Fitting an antibody to a glycine-rich loop on a YwqK family antitoxin

A loop rich in glycine gives a binder few side chains to hold, so much of what it offers is polar backbone, which is costly to bury without hydrogen bond partners. This site on the toxin-antitoxin system YwqK family antitoxin from Hahella sp. KA22 sets such a loop beside hydrophobic and charged residues, and an antibody Fv has to accommodate them all.

Target sequence: MRKGSAMSQIDESLLEFNDDDLLVFEGKPYTGETFLNYAGGNIKRAMSYDNGLPSGCCKEWYESGQLKREWLAVRSQGASEEKQYYENGVTLSIRLTEHNIETSYEKYNESGELVEQRKLEANSPMAKVLERMRNVHA

Starting Fv: VH: EVQLVESGGGLVQPGGSLKLSCAASGFSLTYLAIHWVRQASGKGLEWVGRIKAKMQNAATAYAASMRGRLTISRDDSKNTAFLQMNSLKSDDTAMYYCVIPMDSSKFQWGQGTLVTVSS VL: DIVMTQSPLSLSVTPGEPASISCRSSQSLLDDGGNTFLEWYLQKPGQSPQPLIYLASKRASGVPDRFSGSGSGTDFTLKIIRVEAEDAGTYYCMQSLDDTLTFGQGTRLEIK

Structure prediction before any mutation:
């Protein structure tokens, strides 16, 4: 348990998005964590924001409390991983992205068997876009 | 099998204290809100309070009639929630239920535990 | 605070006849996702409440077709097409929209 410094954790239903689609609290773009709930109080989603934009670890749950989705929200760099799950806890999908370009995707059935797979092909147009994006942001 | 079992009820004198437990089995309480509801004999159902998940800062809310006399807590490692009641009055005599939201806004109810406040 | 109001508070019905119970909320129970957070419960003597209807109109598992829920916004109705002896008990409506739970006063259904 951490103590001392302010930890911002707010019910997202108490916040608004401005005309630029930034999450705002008390007139300023919000930095911190938020929660969204199902009716009855169970957590539905936990988000991290930096200056009004999603940034950091995010999670979503089924109403039963089982983990549904987890991902890293990124703005402009780095690899990001999104995992989705069936309500029984079996992996539904794993998606990797970099610079908002999907580099791989795997989908599984409820028995855990791979049923769909995509990979970004080397020398494809999108692979060349990714290489350019890496060089611009390096 | 999904079950909720309340315990800790009993006879207590006015001004006394009592701690109720709600133990869940067959599912985890970790990301769930836990509500307490009571019913005096021959009366209607009355919400008492709730506690949200630890991840939601274990945020509590209480009925105005119970303000200052109750503390709801949780111990996720024991899959159990608690209702601490203080300064008990005779009109707190009731069956106490824990009530937990489940899939599709359905609620799981326990069997209840009886609290009797009598001088 | 959302206030729930039931009527009638008591109802006596001949077996085979219909019954209707009203519930009104002090504010709309419809959320932005199009769901209405209104539930109906039946409590038989000596038992905990058992679910009948959730999300205003959906029957809980094992609930007979003679029970139906309807309504939107702030006005809700539970109907029993043909009342049977086993339907005796107290009926409650409950809202769960604001992550607190509030109940109507209850409607006692007696079978003549």
């Amino acid at each position: 348990m951490r103590k001392g410094s302010a930890m911002s954790q707010i019910d997202e239903s108490l916040l608004e998005f401005n005309d630029d689609d930034l999450l705002v609290f008390e007139g300023k773009p919000y930095t911190g964590e938020t929660f969204l709930n199902y009716a009855g109080g169970n957590i539905k989603r936990a988000m991290s924001y930096d200056n009004g934009l999603p940034s950091g670890c995010c999670k979503e749950w089924y109403e039963s409390g089982q983990l549904k989705r987890e991902w890293l929200a990124v703005r402009s760099q780095g690899a990001s991983e999104e995992k989705q799950y069936y309500e029984n806890g079996v992996t539904l999908s794993i998606r990797l992205t970099e610079h908002n370009i999907e580099t791989s995707y795997e989908k599984y059935n409820e028995s855990g068997e791979l049923v769909e797979q995509r990979k970004l092909e080397a020398n494809s147009p999108m692979a060349k876009v990714l290489e350019r994006m890496r060089n611009v942001h390096a | 099998e999904v079950q909720l079992v309340e315990s800790g009820g009993g006879l207590v004198q006015p001004g006394g204290s009592l701690k109720l437990s709600c133990a869940a089995s067959g599912f985890s309480l970790t990301y769930l809100a836990i509500h307490w509801v009571r019913q005096a004999s021959g009366k209607g159902l009355e919400w008492v309070g709730r506690i949200k998940a630890k991840m939601q800062n274990a945020a509590t809310a209480y009925a105005a009639s119970m303000r200052g006399r109750l503390t709801i807590s949780r111990d996720d490692s024991k899959n159990t929630a608690f209702l601490q009641m203080n300064s008990l009055k005779s009109d707190d005599t009731a069956m106490y239920y824990c009530v937990i939201p489940m899939d599709s806004s359905k609620f799981q109810w326990g069997q209840g535990t009886l609290v009797t406040v009598s001088s | 605070d959302i206030v729930m109001t039931q009527s009638p508070l008591s109802l006596s019905v001949t077996p085979g006849e219909p019954a209707s119970i009203s519930c009104r909320s002090s504010q709309s129970l419809l959320d932005d996702g199009g769901n209405t957070f209104l539930e109906w419960y039946l409590q038989k003597p000596g038992q905990s409440p058992q679910p009948l209807i959730y999300l205003a109109s959906k029957r809980a598992s094992g609930v007979p077709d003679r029970f139906s829920g309807s309504g939107s916004g702030t006005d809700f109705t539970l109907k029993i097409i043909r009342v049977e002896a086993e339907d005796a008990g107290t009926y409650y409506c409950m809202q769960s929209l604001d992550d607190t739970l509030t109940f109507g006063q209850g409607t006692r259904l007696e079978i003549k």

Every structure and change in binding described here is computed, with nothing measured at the bench. Each design is compared with the parent sequence, meaning the best so far. Antibody residues are labelled VH or VL and numbered sequentially along each chain.

The first design pairs two VH edits, Y to V at position 31 and Q to W at position 56, and scores far below the parent sequence. In the parent, VH Y31 in CDR-H1 rests against the target's I43, W61 and G65, while VH Q56 in CDR-H2 touches target F35 and I43 and hydrogen bonds to N37 and the G41 backbone. The variant has no reliable modelled placement, so lost aromatic packing and crowding by tryptophan both remain possible causes.

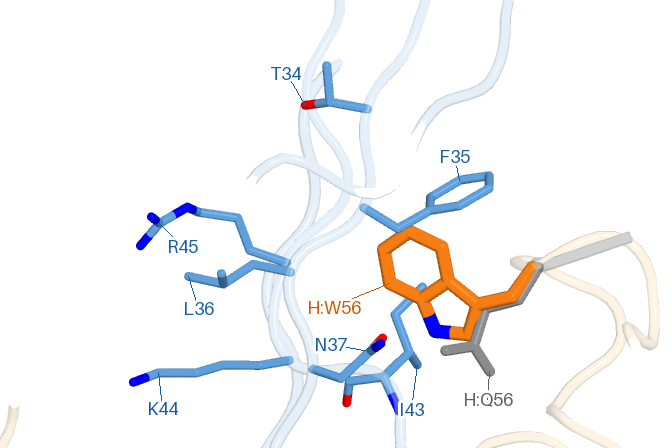
VH Q to W at position 56, overlaid on the parent's pose, with the old side chain gray, the new one orange and target residues, including F35, N37 and I43, blue. The close-ups each come from a single predicted structure, whose polar contacts are dashed; the text follows the consensus of the predictions, so the two can differ.

Changing VH Q to A at position 56 brings a predicted gain. Alanine keeps the contact with target F35 but gives up glutamine's hydrogen bonds, and VH Y31 leaves target G65. In exchange, VH K52 bonds to target N37, VH A53 meets target I43 and VH M55 reaches target A46. A smaller side chain may let the whole loop settle closer. This edit joins the parent sequence.

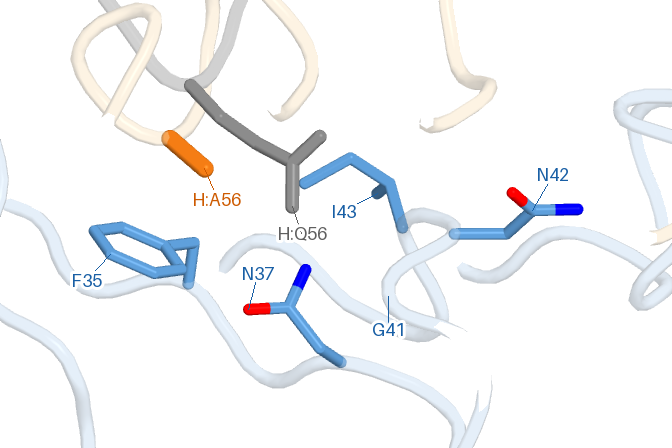
VH Q to A at position 56, beside target F35, N37 and I43.

Nearby, VH A to G at position 53 gives a large predicted loss. The alanine methyl lies against target I43, and without it the antibody cannot be placed with confidence. Glycine probably both removes a small hydrophobic contact and loosens CDR-H2.

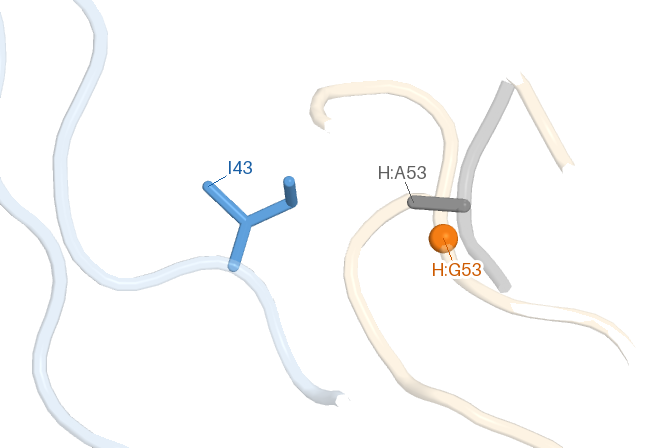
VH A to G at position 53, overlaid on the parent's pose near target I43.

In CDR-L1, VL F to R at position 37 scores about level with the parent sequence. Arginine retains phenylalanine's contact with target A39 and adds a salt bridge to target E63, while VH P101 loses touch with target G40. These changes may offset each other, and the parent stays as it is.

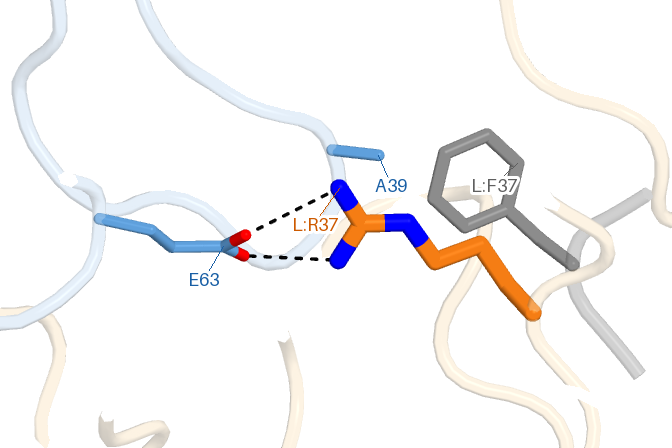
VL F to R at position 37, with target A39 and E63.

The next design combines VH M to G at position 102 with VL G to D at position 33, and it scores above the parent sequence. Neither original residue holds a steady target contact. Now VH G102 in CDR-H3 grazes target E63, and VL D33 in CDR-L1 forms a salt bridge with target K44. VL D99 also gains hydrogen bonds to the target backbone at G40 and G41, and VH D103 no longer sits close to the like charge of target E87. The new charge pair is a plausible contributor, but neither edit is tested alone. Both carry forward.

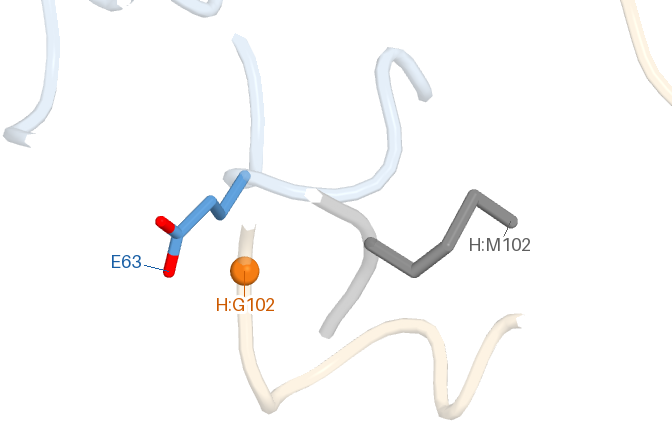
VH M to G at position 102, near target E63.

Together, VH M to H at position 55 and VL D to L at position 99 produce a large predicted loss. The methionine lies across the target's hydrophobic I43, A46 and W61, and the aspartate, in CDR-L3, bonds to the glycine loop. No dependable pose emerges for the variant. Adding polarity at the first site or removing it at the second could be responsible.

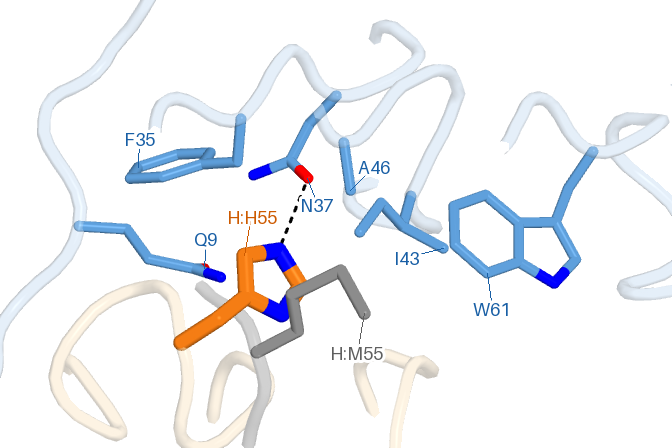
VH M to H at position 55, among target I43, A46 and W61.

With VH M to L at position 55, predicted binding is essentially unchanged. Leucine still covers target I43 and W61, trading A46 for Q9, which suggests that this patch accepts another aliphatic side chain of similar size. The parent keeps methionine.

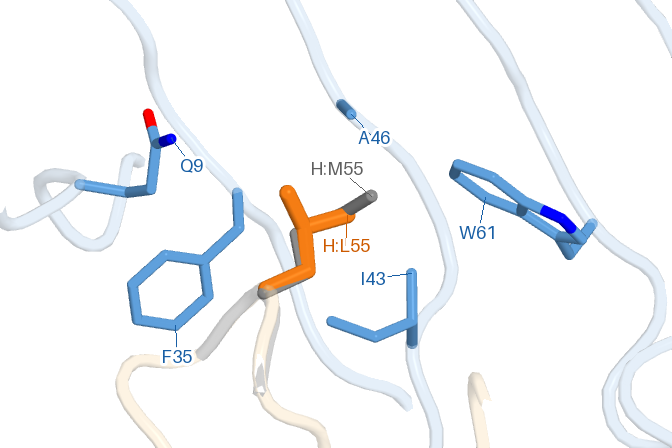
VH M to L at position 55, with target Q9, I43, A46 and W61.

VL F to R at position 37 returns on the current parent sequence and scores above it. Arginine again touches target A39 and pairs with E63, but now also hydrogen bonds to the A39 backbone, which a phenylalanine side chain cannot do. VH P101 loses its packing against target N42. The edits adopted since the earlier attempt may position arginine differently, so a substitution's worth appears to depend on its background. Arginine is kept.

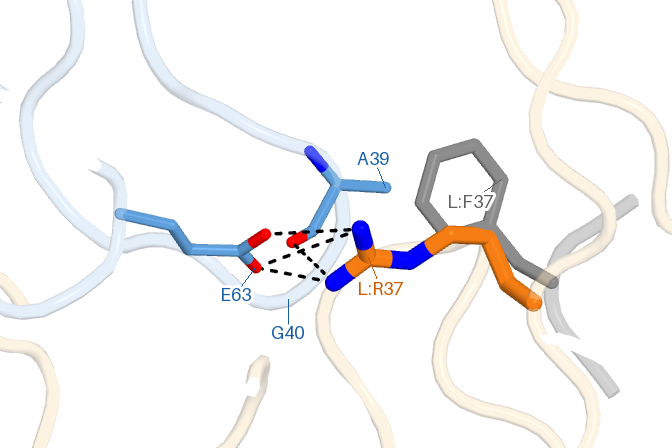
VL F to R at position 37, beside target A39, G40 and E63.

Two VH edits, M to W at position 55 and P to T at position 101, score far below the parent sequence. Tryptophan keeps target I43 and A46 but loses W61. Threonine preserves the backbone hydrogen bond to target N42 but not proline's packing against G40. VH A53 also parts from target I43, and VL R37 loses its bond to target A39. Extra bulk or a less rigid CDR-H3 could be shifting the fit.

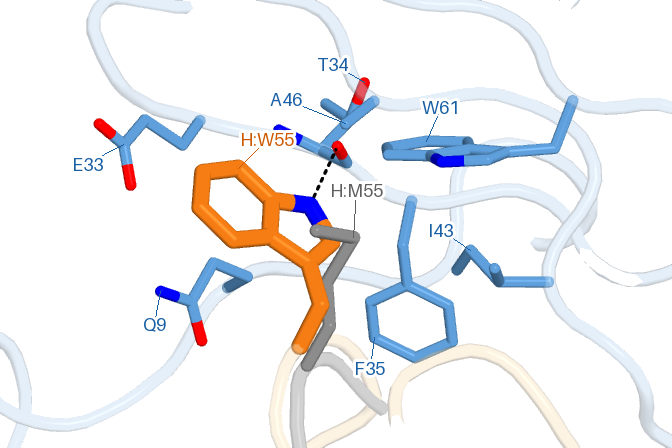
VH M to W at position 55, near target F35, I43, A46 and W61.

For VH L to Q at position 32, in CDR-H1, the result is a predicted loss. Glutamine maintains leucine's contact with target N42 and adds a hydrogen bond to the E63 backbone, but VH F107 comes away from target S64. The new bond may not repay the lost packing and the cost of taking an amide out of water.

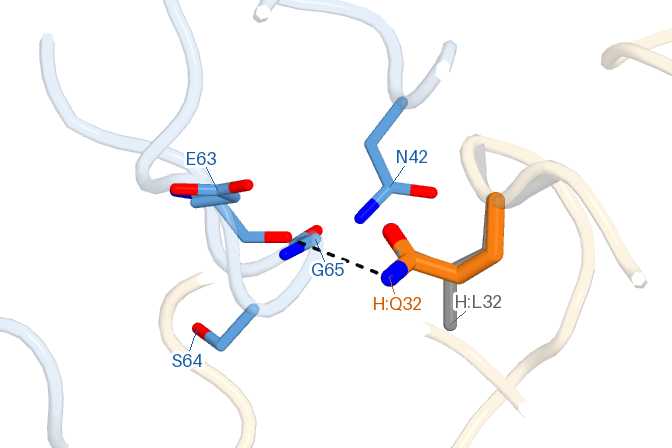
VH L to Q at position 32, with target N42, E63 and S64.

Pairing VH Y to H at position 31 with VL D to E at position 99 yields no clear predicted change. Histidine reproduces tyrosine's packing against target I43 and W61 and its backbone bond to I43, so either ring seems to serve. Glutamate replaces the bonds to target G40 and G41 with a backbone bond to A39 and contact with G41. VH K106 reaches target E87, while VL R37 loses its bond to target A39. Neither edit is retained.

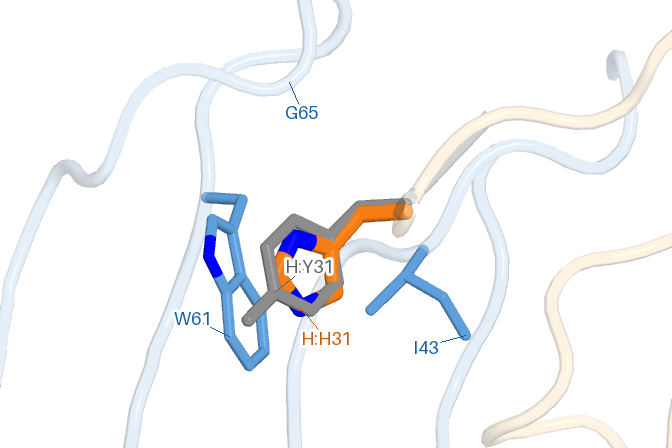
VH Y to H at position 31, beside target I43, W61 and G65.

A design with VH L to H at position 32 and VH A to R at position 56 shows a large predicted loss. The parent's leucine touches target N42 and its alanine touches target F35, but the variant's placement is too uncertain to compare. Crowding at VH 56 would fit the earlier results, although histidine may also contribute.

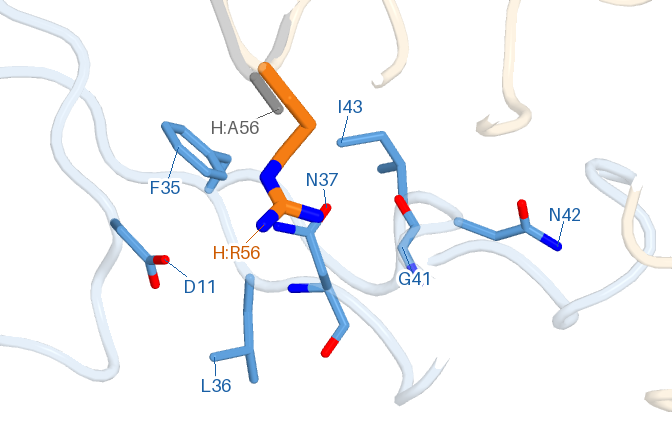
VH A to R at position 56, overlaid on the parent's pose near target F35, N37 and I43.

Switching VL R to Y at position 37 scores about the same as the parent sequence. Tyrosine stays against target A39 without arginine's hydrogen bond or its salt bridge to E63, and the bridge from VL D33 to target K44 disappears too. The contacts do not explain why this costs so little. Arginine remains.

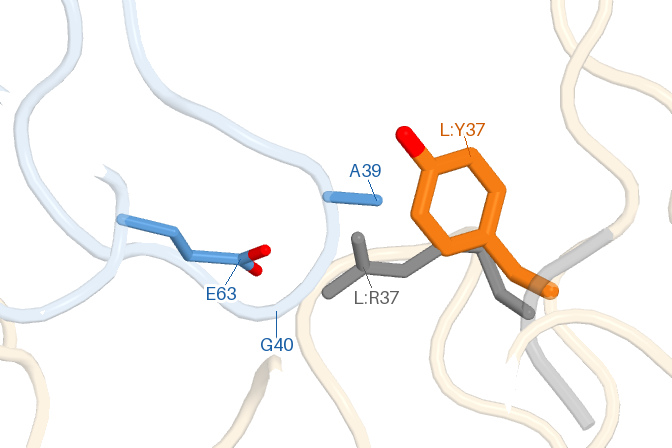
VL R to Y at position 37, with target A39, G40 and E63.

In CDR-L3, VL L to F at position 97 makes no appreciable difference to predicted binding. Both residues only brush target A39 and G40, so the ring probably has little to hold. VH K106 picks up a contact with target E87, and the edit is set aside.

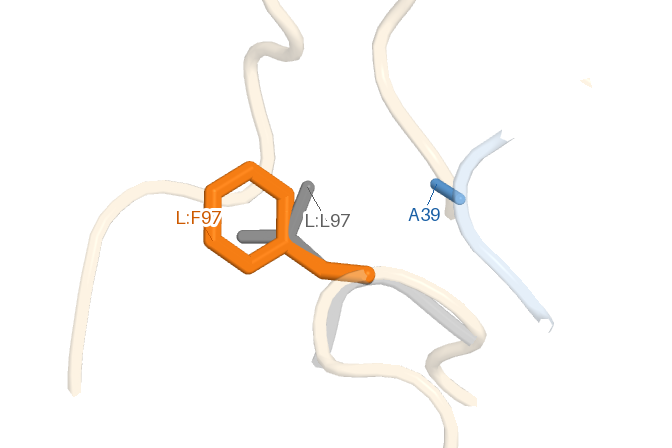
VL L to F at position 97, near target A39.

Reversing a charge, VL D to R at position 33 scores below the parent sequence. The salt bridge with target K44 gives way to two neighbouring positive charges. Repulsion is the likely cost, since the tyrosine design at VL 37 loses the same bridge without a clear penalty.

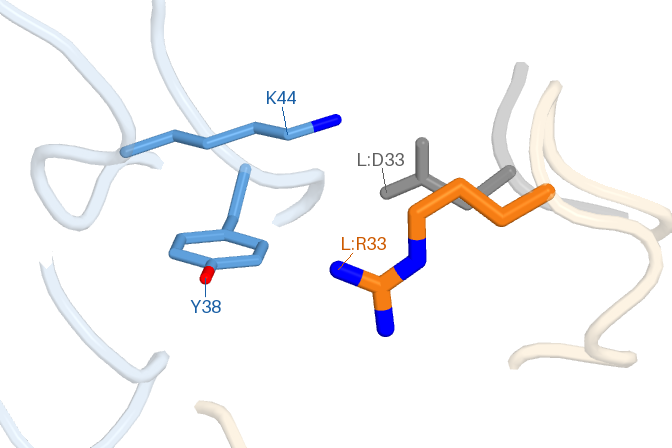
VL D to R at position 33, beside target Y38 and K44.

VL L to I at position 97 comes out even with the parent sequence. Isoleucine skims only target A39, where leucine also skims G40, and VH K106 again meets target E87. This position seems peripheral, and leucine stays.

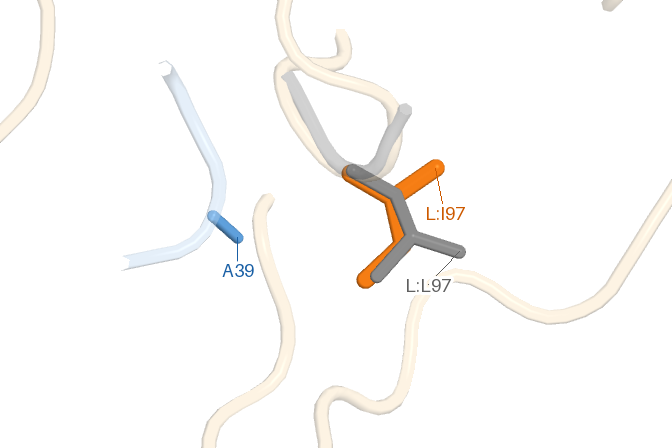
VL L to I at position 97, near target A39.

The best design overall carries VH Q to A at position 56, VH M to G at position 102, VL G to D at position 33 and VL F to R at position 37. It scores far above the start and has a confidently predicted interface, although that model again places VH D103 near the like charge of target E87.

Its sequence: VH: EVQLVESGGGLVQPGGSLKLSCAASGFSLTYLAIHWVRQASGKGLEWVGRIKAKMANAATAYAASMRGRLTISRDDSKNTAFLQMNSLKSDDTAMYYCVIPGDSSKFQWGQGTLVTVSS VL: DIVMTQSPLSLSVTPGEPASISCRSSQSLLDDDGNTRLEWYLQKPGQSPQPLIYLASKRASGVPDRFSGSGSGTDFTLKIIRVEAEDAGTYYCMQSLDDTLTFGQGTRLEIK

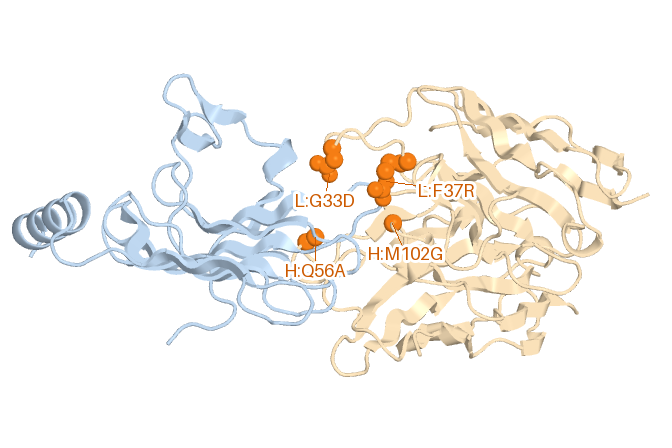
The whole final complex, with the target pale blue, the antibody pale orange and side chains that differ from the start as orange spheres.

The predictions favor a binder that meets the target's A39 to N42 loop with hydrogen bonds, here from VH H35, VL R37 and VL D99 and the backbones of VH A33, VH P101 and VL S96. Over the target's F35, I43, A46 and W61, they favor compact packing: a ring at VH 31, alanine at VH 53 and 56, and methionine or leucine at VH 55. Leucine is preferred to glutamine at VH 32. An acid at VL 33, adopted together with glycine at VH 102, complements target K44. Arginine or tyrosine suits VL 37 in that background, and VL 97 tolerates several hydrophobic residues.

The predictions argue against glycine at VH 53 and a positive charge facing target K44. Less certainly, because the evidence comes from paired edits, they also disfavor bulky residues at VH 56, rings at VH 55, replacing the proline at VH 101 and a nonpolar side chain at VL 99.